# Side-chain recognition between a nanobody and a Flavobacterium histidine kinase

The starting design was a 114-residue nanobody (VHH) that could not be placed reliably on its target, a histidine kinase from Flavobacterium. The target sequence may represent a single domain of that protein.

Target: MKTKGDIIIVEDDPDDWEVLLDVFDQVMDEHKYENRVIIFEDSTMVVDYLNECKADPFIIISDINMPFMNGYELQEKIHKDPLLGNKGTPYILMSTDNSTTNFFDNAAKSVQGYFNKPVDIDDYKVLITNLLSYWKKNLLPS

Starting nanobody: DVQLQESGGGLVQAGGSLRLSCAASGSIDDFTVLGWWRQAPGKEREFVARINILRGITLADSVKGRFTISIDSAENTLALQMNRLKPEDTAVYYCFAYESRKYWGQGTQVTVSS

Structure prediction before any mutation:
């Protein structure tokens, strides 16, 4: 079932990576979710990993500003991939920038959400809880 | 229900080496993060080393060049090789594993005498 699939996180910043681990540990425990959480520190490895059938993605949550391949480029690569593009996996972008200009330029390419990264861990837990709850209720059976 | 058991701690002179090992009750290859954290008396637990599911390694700056983290899939263990040990490396070392929940071992004492 897709709703029990892997939660894919793409985050290159070591400080944000550890915050996300804490957020997911708490959210997954509070809601008794059993999804595996896979964090990629290098966006360039994501498509090949997913195509090797080592993961069954439920949702992809990606930072935007990353070296070599940013979050928009990663989304486009997933969208155009012959196998991954047909799965309909939600793709969520996380930004430190309050501007929405770049979002409008790219939103028509199957981006399912665009959010500012919360500074406070409690706000981050709320965001992640809302995202997971929403997509667990709204994702169609594949 | 995951059990982690550290071994290999002890007393060693400065400049010496120790190898820590962590045995897991489940398959160690199934965790998305494995690592080592440490806690000195009166201090908060601090990060030492981790290895992700792609076998990417991150080390704390204070241990880079001295410590090595590895997985032995055949023995189902996580290892921390500690070389050129310093008195400030004195701490209880905890094995850490993550999949959807955090799991901690009970810790093993490492003491580095001057």
């Amino acid at each position: 079932m897709k709703t029990k699939g892997d939660i894919i996180i793409v985050e290159d910043d070591p400080d944000d990576w550890e915050v996300l681990l804490d957020v997911f540990d708490q959210v997954m425990d509070e809601h008794k979710y059993e999804n595996r959480v896979i964090i990629f520190e290098d966006s360039t490895m994501v498509v090949d990993y997913l195509n090797e059938c080592k993961a069954d993605p439920f949702i992809i949550i990606s930072d935007i500003n990353m070296p070599f391949m940013n979050g928009y480029e990663l989304q486009e690569k997933i969208h155009k991939d012959p196998l991954l593009g047909n799965k309909g996996t939600p793709y969520i972008l996380m930004s430190t920038d309050n501007s929405t200009t770049n979002f409008f330029d790219n939103a028509a390419k199957s981006v399912q959400g665009y959010f500012n990264k919360p500074v406070d861990i409690d706000d981050y837990k709320v965001l992640i809880t809302n995202l997971l709850s929403y997509w667990k209720k709204n994702l169609l059976p594949s | 229900d995951v059990q982690l058991q550290e071994s290999g701690g002890g007393l060693v002179q400065a400049g010496g080496s120790l190898r820590l090992s962590c045995a897991a009750s489940g398959s160690i290859d199934d965790f998305t993060v494995l690592g080592w954290w440490r806690q000195a008396p009166g201090k908060e637990r601090e990060f030492v080393a981790r290895i992700n599911i792609l076998r990417g390694i991150t080390l704390a700056d204070s241990v880079k060049g001295r410590f090595t983290i590895s997985i032995d899939s055949a023995e189902n263990t996580l290892a921390l090789q500690m070389n050129r040990l310093k008195p400030e490396d004195t701490a209880v070392y905890y094995c850490f594993a993550y999949e959807s929940r955090k799991y901690w071992g009970q810790g093993t004492q490492v003491t580095v005498s001057s």

All structures and binding effects were predicted by computer, and none was measured. Each round applied script-chosen mutations to the current lead, the best nanobody up to that point. Residues are numbered sequentially along each chain, without an antibody numbering scheme.

## Round 1: p.Asn52Asp + p.Leu54Phe

Both mutations lay in CDR2, where Asn52 and Leu54 had no assignable partners. The pair came out behind in the prediction and was dropped. With an added negative charge and aromatic ring, the nanobody still lacked a dependable pose, so contacts could not explain the decline.

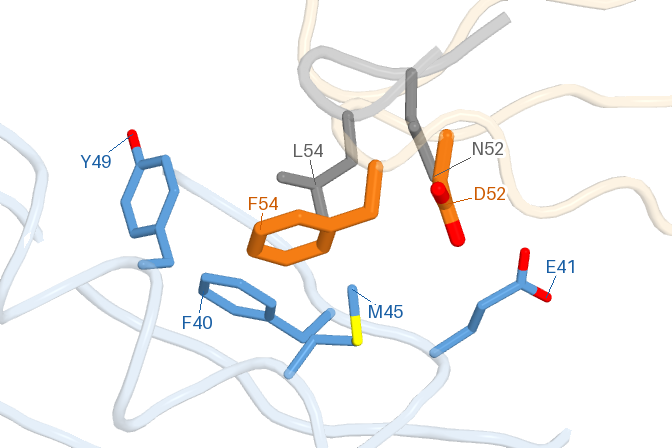
Nanobody p.Asn52Asp + p.Leu54Phe, with old side chains in gray, new ones in orange, and target Phe40, Glu41, Met45 and Tyr49 in blue. The close-ups each come from a single predicted structure, whose polar contacts are dashed; only those that persist from model to model count as bonds in the text.

## Round 2: p.Tyr98Val + p.Arg101Asn

In CDR3, Tyr98 became a small valine and Arg101 a neutral asparagine, neither original having known contacts. The predicted effect was negative, and the starting design remained the current lead. The variant's placement was also uncertain, leaving the cause open.

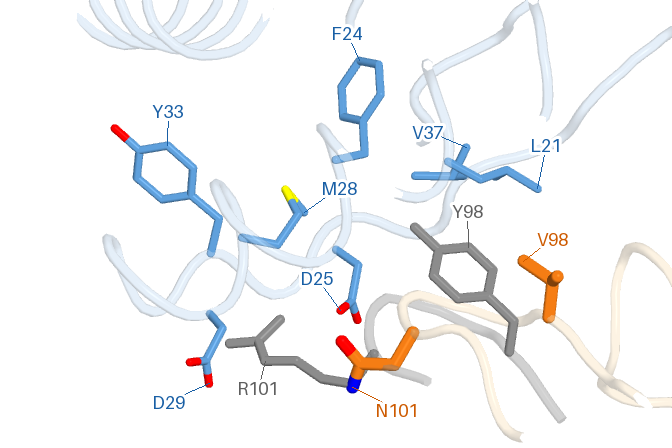
Nanobody p.Tyr98Val + p.Arg101Asn with target residues including Leu21, Asp25, Asp29 and Val37.

## Round 3: p.Ser100Arg

Ser100 of CDR3, likewise without defined partners, was replaced by arginine. This variant came out ahead in the prediction and became the current lead.

A credible pose now emerged. Arg100 lay against target Met28, Glu34 and Asn35 and hydrogen-bonded to the backbone of target Tyr33. Its length and hydrogen-bond donors probably let it grip a loop beyond the reach of serine.

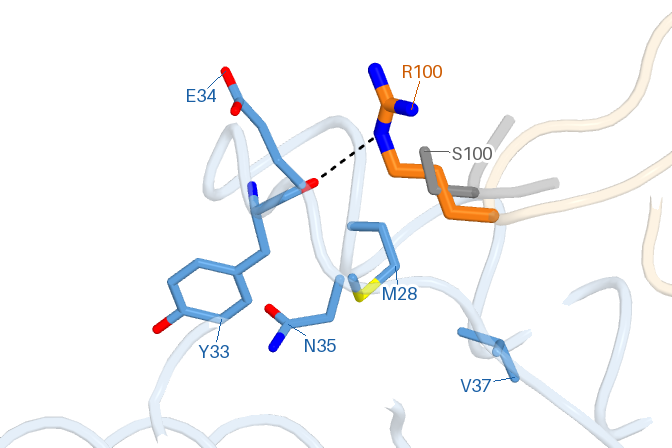
Nanobody p.Ser100Arg with target Met28, Tyr33, Glu34, Asn35 and Val37.

## Round 4: p.Arg50Asn + p.Ile53Val

Two CDR2 side chains were shortened. Arg50 had rested on target Trp17 and formed a salt bridge with Glu41, while Ile53 had touched target Ile38 and Tyr49. The predicted effect was about neutral, and neither mutation was kept.

Asn50 retained target Trp17 and hydrogen-bonded to Glu41, whereas Val53 lost Tyr49. New packing on target Pro14, Glu18 and Ile39 may have offset this and the loss of some CDR3 contacts.

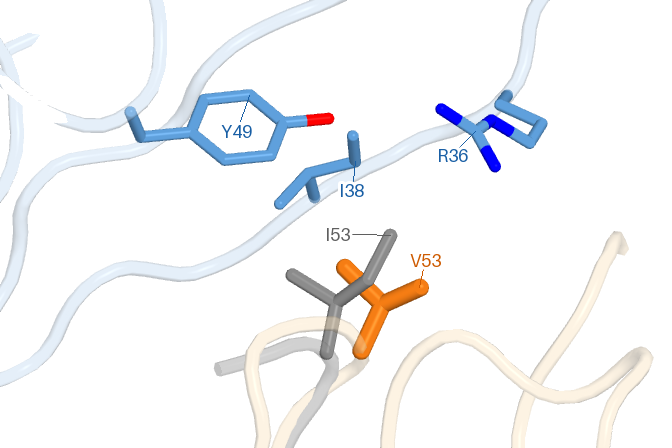
Nanobody p.Ile53Val with target Arg36, Ile38 and Tyr49.

## Round 5: p.Arg50Asn + p.Tyr98Arg

Asparagine again replaced Arg50, the partner of target Trp17 and Glu41, and arginine replaced Tyr98, which had leaned on target Leu21 and Val37. The variant fell far behind in the prediction and was discarded.

No reliable pose remained. Since p.Arg50Asn had been tolerated in round 4, the likelier cause was a charge introduced at a hydrophobic patch, although p.Tyr98Arg was not tested alone.

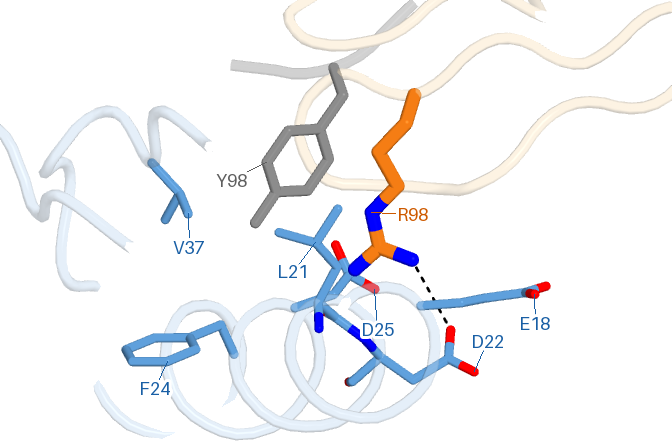
Nanobody p.Tyr98Arg with target residues including Leu21, Phe24, Asp25 and Val37.

## Round 6: p.Leu54Val + p.Glu99Ile

Leu54, which had contacted target Phe40, Met45 and Tyr49, became valine. Glu99, linked to target Val37 by a hydrogen bond between backbones, became isoleucine. The predicted effect was positive, and both were carried forward.

Val54 kept the same partners, and Ile99 preserved the backbone bond while adding packing against target Arg36. Nanobody Arg100 moved its hydrogen bonding from the backbone of target Tyr33 to that of Glu34 and Asn35. A β-branched residue plausibly suited the backbone pairing at position 99, but the two contributions could not be separated.

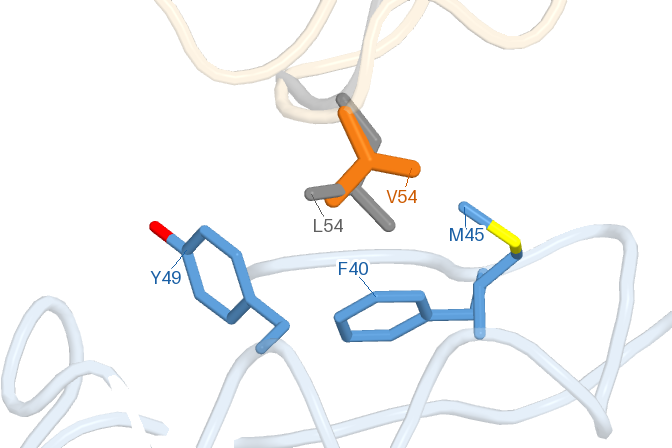
Nanobody p.Leu54Val with target Phe40, Met45 and Tyr49.

## Round 7: p.Thr32Trp + p.Arg50Val

Tryptophan replaced CDR1 Thr32, which had fitted against target Arg36, Val37 and Ile38 and hydrogen-bonded to the Val37 backbone. Valine replaced Arg50 beside target Trp17 and Glu41. A large negative effect was predicted, so the current lead stood.

The variant could no longer be positioned with confidence. Crowding by the indole ring, loss of a polar partner for target Glu41, or both may have been responsible.

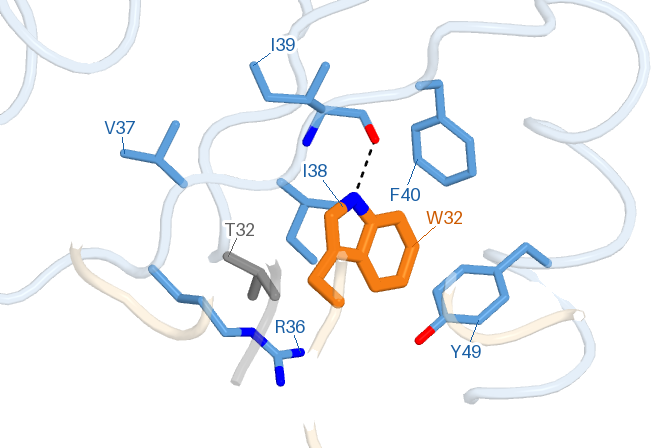
Nanobody p.Thr32Trp with target Arg36 through Phe40 and Tyr49.

## Round 8: p.Thr58Ile + p.Lys102Tyr

Of the two residues replaced, Thr58 in CDR2 had only grazed target Glu41. Lys102 in CDR3 had lain along target Leu21, Asp22 and Asp25, forming a salt bridge with Asp22. The pair came out behind in the prediction and was not retained.

Ile58 pressed against target Glu41, and Tyr102 kept Leu21 and Asp25 but lost Asp22. Removing an ion pair and setting a nonpolar group beside a carboxylate were both plausible costs.

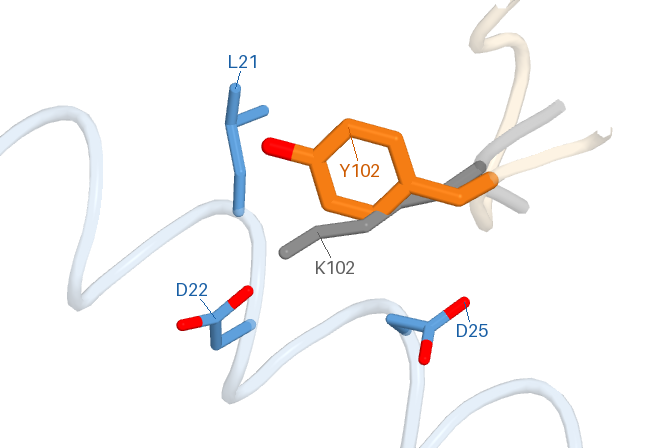
Nanobody p.Lys102Tyr with target Leu21, Asp22 and Asp25.

## Round 9: p.Phe96Met + p.Tyr98Phe

In CDR3, Phe96 became methionine and Tyr98 lost its hydroxyl. Both had packed against target Leu21, and Tyr98 also against Val37. The prediction put this variant ahead, making it the current lead.

Phe98 kept both partners, Met96 only brushed target Leu21, and nanobody Arg50 gained a salt bridge with target Glu18. A wholly nonpolar ring may have matched the patch better, though neither mutation was isolated.

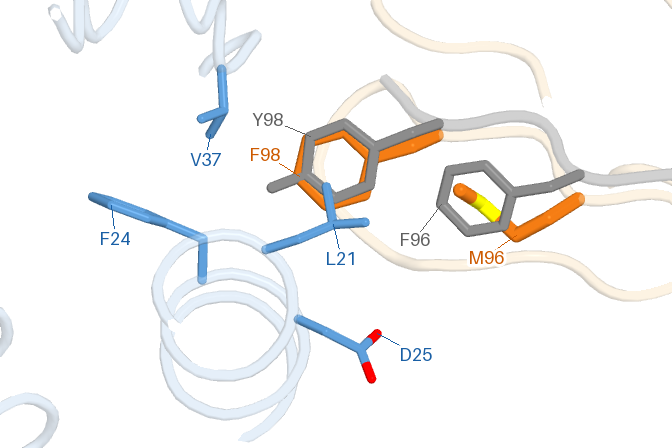
Nanobody p.Phe96Met + p.Tyr98Phe with target Leu21, Phe24, Asp25 and Val37.

## Round 10: p.Ile53Trp + p.Arg101Lys

Ile53, against target Ile38 and Tyr49, was enlarged to tryptophan. Arg101, packed and ion-paired with target Asp29, became lysine. The predicted effect was strongly negative, and both were dropped.

Trp53 added contact with target Arg36 and a hydrogen bond to Tyr49, and Lys101 kept the salt bridge. Although nanobody Lys102 lost its packing on target Asp22, the contacts did not account for so large a decline.

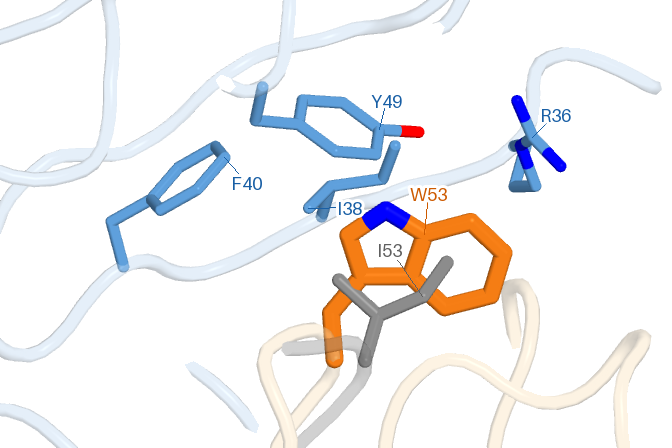
Nanobody p.Ile53Trp with target Arg36, Ile38, Phe40 and Tyr49.

## Round 11: p.Arg101Trp

Arg101, the salt-bridge partner of target Asp29, was changed on its own to tryptophan. The variant came out far behind in the prediction and was set aside. Its pose became uncertain, suggesting that this particular lead depended on the ion pair or could not accommodate the ring.

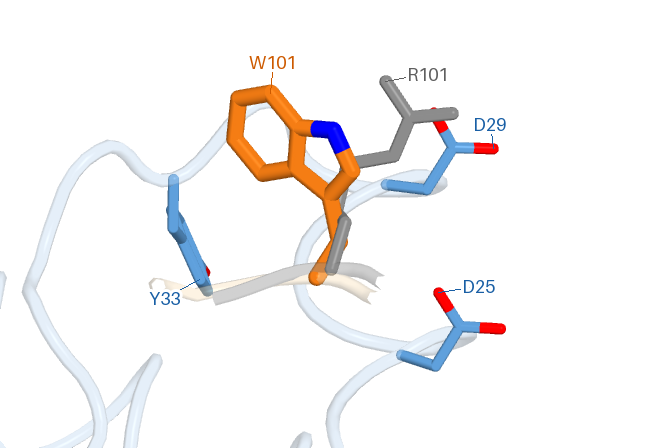
Nanobody p.Arg101Trp, superimposed on the earlier design's pose, with target Asp25, Asp29 and Tyr33.

## Round 12: p.Gly56Ser + p.Ile57Thr

Small hydroxyl-bearing residues replaced Gly56 and Ile57 of CDR2, neither of which had touched the target consistently. The predicted effect was positive, and both entered the current lead.

Ser56 only skimmed target Met45, and Thr57 made no lasting contact. Nanobody Val54 regained target Phe40, a contact that had lapsed since round 6, while Ile53 lost target Ile38. An indirect effect on loop shape was possible, but the contacts gave no clear explanation.

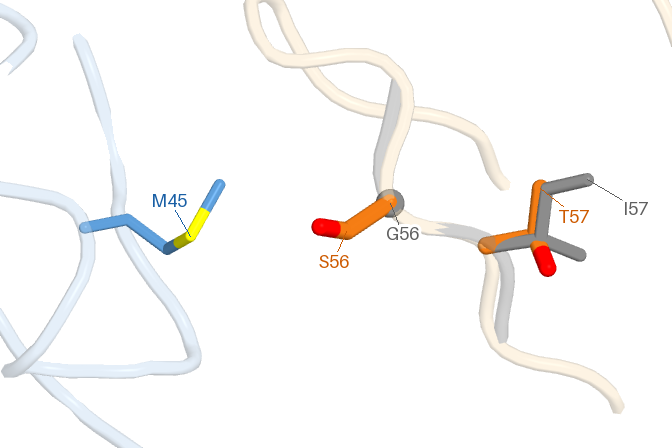
Nanobody p.Gly56Ser + p.Ile57Thr with target Met45.

## Round 13: p.Asn52Thr + p.Arg101Trp

Threonine replaced Asn52, which had hydrogen-bonded to target Glu41, and tryptophan again replaced Arg101 opposite target Asp29. The variant finished roughly level in the prediction and was not adopted.

Trp101 spread across target Asp25, Met28 and Asp29, Thr52 met target Trp17, and nanobody Ser56 took over the bond to Glu41. The contrast with round 11 suggested that tolerance of Trp101 depended on CDR2, which now differed at positions 52, 56 and 57.

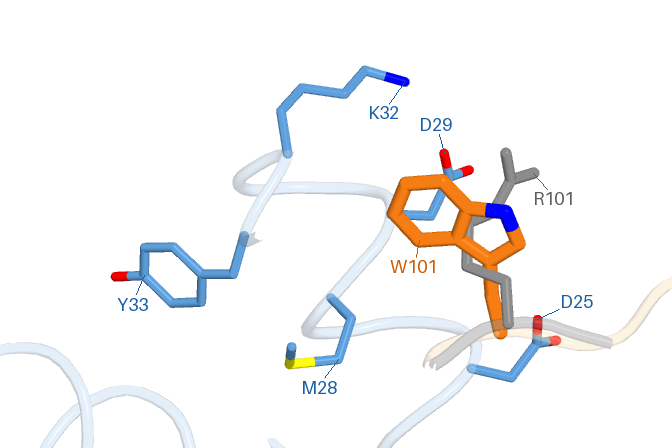
Nanobody p.Arg101Trp with target Asp25, Met28, Asp29, Lys32 and Tyr33.

## Round 14: p.Ser56Lys + p.Arg100Leu

Ser56, at the fringe of target Met45, became lysine. Arg100, which had packed against target Met28 and Glu34 and bonded to the backbones of Glu34 and Asn35, became leucine. The prediction placed the pair behind, leaving the current lead unchanged.

Leu100 preserved the packing but not the hydrogen bonds, and Lys56 made only glancing contact with target Glu41, Asp42 and Met45. The missing bonds were a likely cost, though the lysine may have contributed.

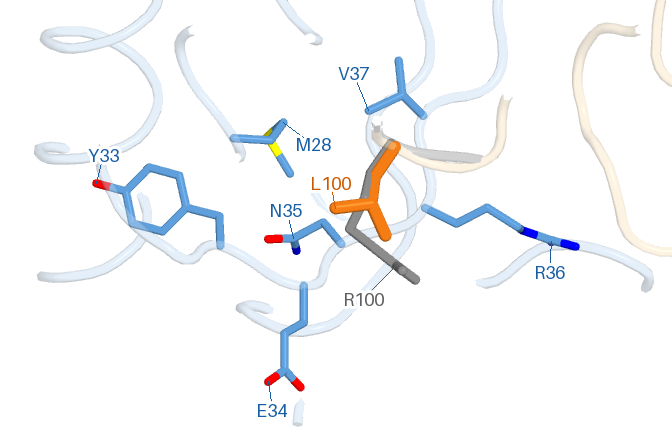
Nanobody p.Arg100Leu with target Met28 and Tyr33 through Val37.

## Round 15: p.Ser56Glu + p.Ile99Leu

Glutamate replaced Ser56 near target Met45, and leucine replaced Ile99, which had touched target Arg36 and paired with the Val37 backbone. The predicted effect was negative, and neither was kept.

Leu99 maintained both interactions. Glu56 hydrogen-bonded to the backbones of target Glu41 and Asp42 but brought its charge close to the Asp42 carboxylate. That repulsion, with the loss of hydrogen bonds from nanobody Asn52 to target Glu41 and from Arg100 to target Asn35, may have outweighed the gains.

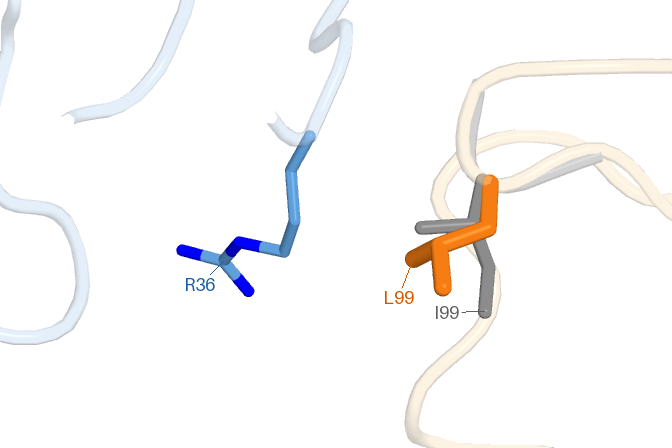
Nanobody p.Ile99Leu with target Arg36.

## Round 16: p.Thr32Arg + p.Val33Ile

Two CDR1 residues were enlarged: Thr32, seated on target Arg36 through Ile38, and Val33, resting on target Trp17. The variant landed far behind in the prediction and was discarded.

The pose shifted. Ile33 stayed on target Trp17, but Arg32 now touched target Leu21 and formed a salt bridge with Asp25, and framework contacts from nanobody Trp37 and Phe47 disappeared. As in round 7, position 32 appeared ill suited to bulk, although both tests included a second mutation.

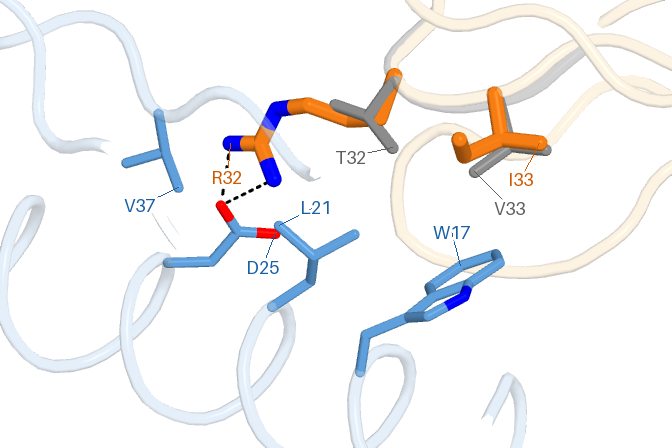
Nanobody p.Thr32Arg + p.Val33Ile, with the old nanobody superimposed on the new pose, beside target Trp17, Leu21, Asp25 and Val37.

## The resulting design

The best design was the lead from round 12, carrying p.Leu54Val + p.Gly56Ser + p.Ile57Thr + p.Phe96Met + p.Tyr98Phe + p.Glu99Ile + p.Ser100Arg. It came out far ahead of the start in the prediction, with a confidently modelled interface.

Final nanobody: DVQLQESGGGLVQAGGSLRLSCAASGSIDDFTVLGWWRQAPGKEREFVARINIVRSTTLADSVKGRFTISIDSAENTLALQMNRLKPEDTAVYYCMAFIRRKYWGQGTQVTVSS

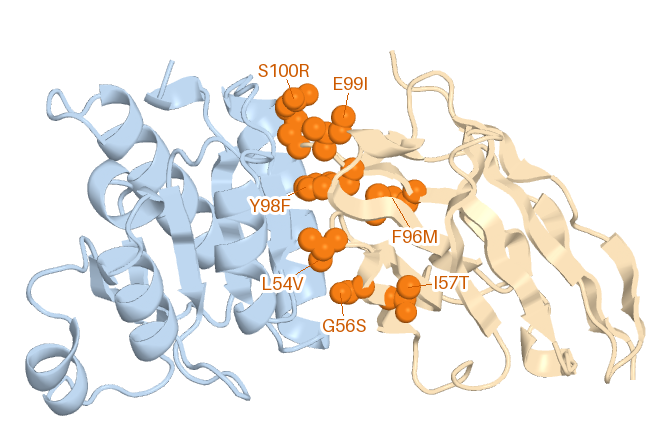
The final complex, with the target in pale blue, the nanobody in pale orange and side chains that differ from the start as orange spheres.

## What the predictions favored on this target

The predictions favored a nanobody that engaged the target's exposed backbone. Arg100, the only improvement isolated by a single mutation, bonded to the loop at target Glu34 and Asn35. A small Thr32 and a β-branched Ile99 held the adjoining strand at target Val37.

Nonpolar side chains suited the neighboring patches: nanobody Phe98 on target Leu21 and Val37, Val33 on target Trp17, and the compact Ile53 and Val54 around target Tyr49. Framework Trp37 and Phe47 added packing on target Leu21 and Glu18. The target's acids were met by basic or polar partners, with nanobody Arg50 and Asn52 at Glu41, Arg101 at Asp29 and Lys102 at Asp22.

Mostly on the evidence of paired mutations, the predictions disfavored bulk at nanobody positions 32 and 53, a charge at 56, loss of the ring at 98, and loss of the basic side chain at 100 or 102. Tryptophan at 101 was tolerated only alongside an altered CDR2, leaving arginine the safer predicted choice.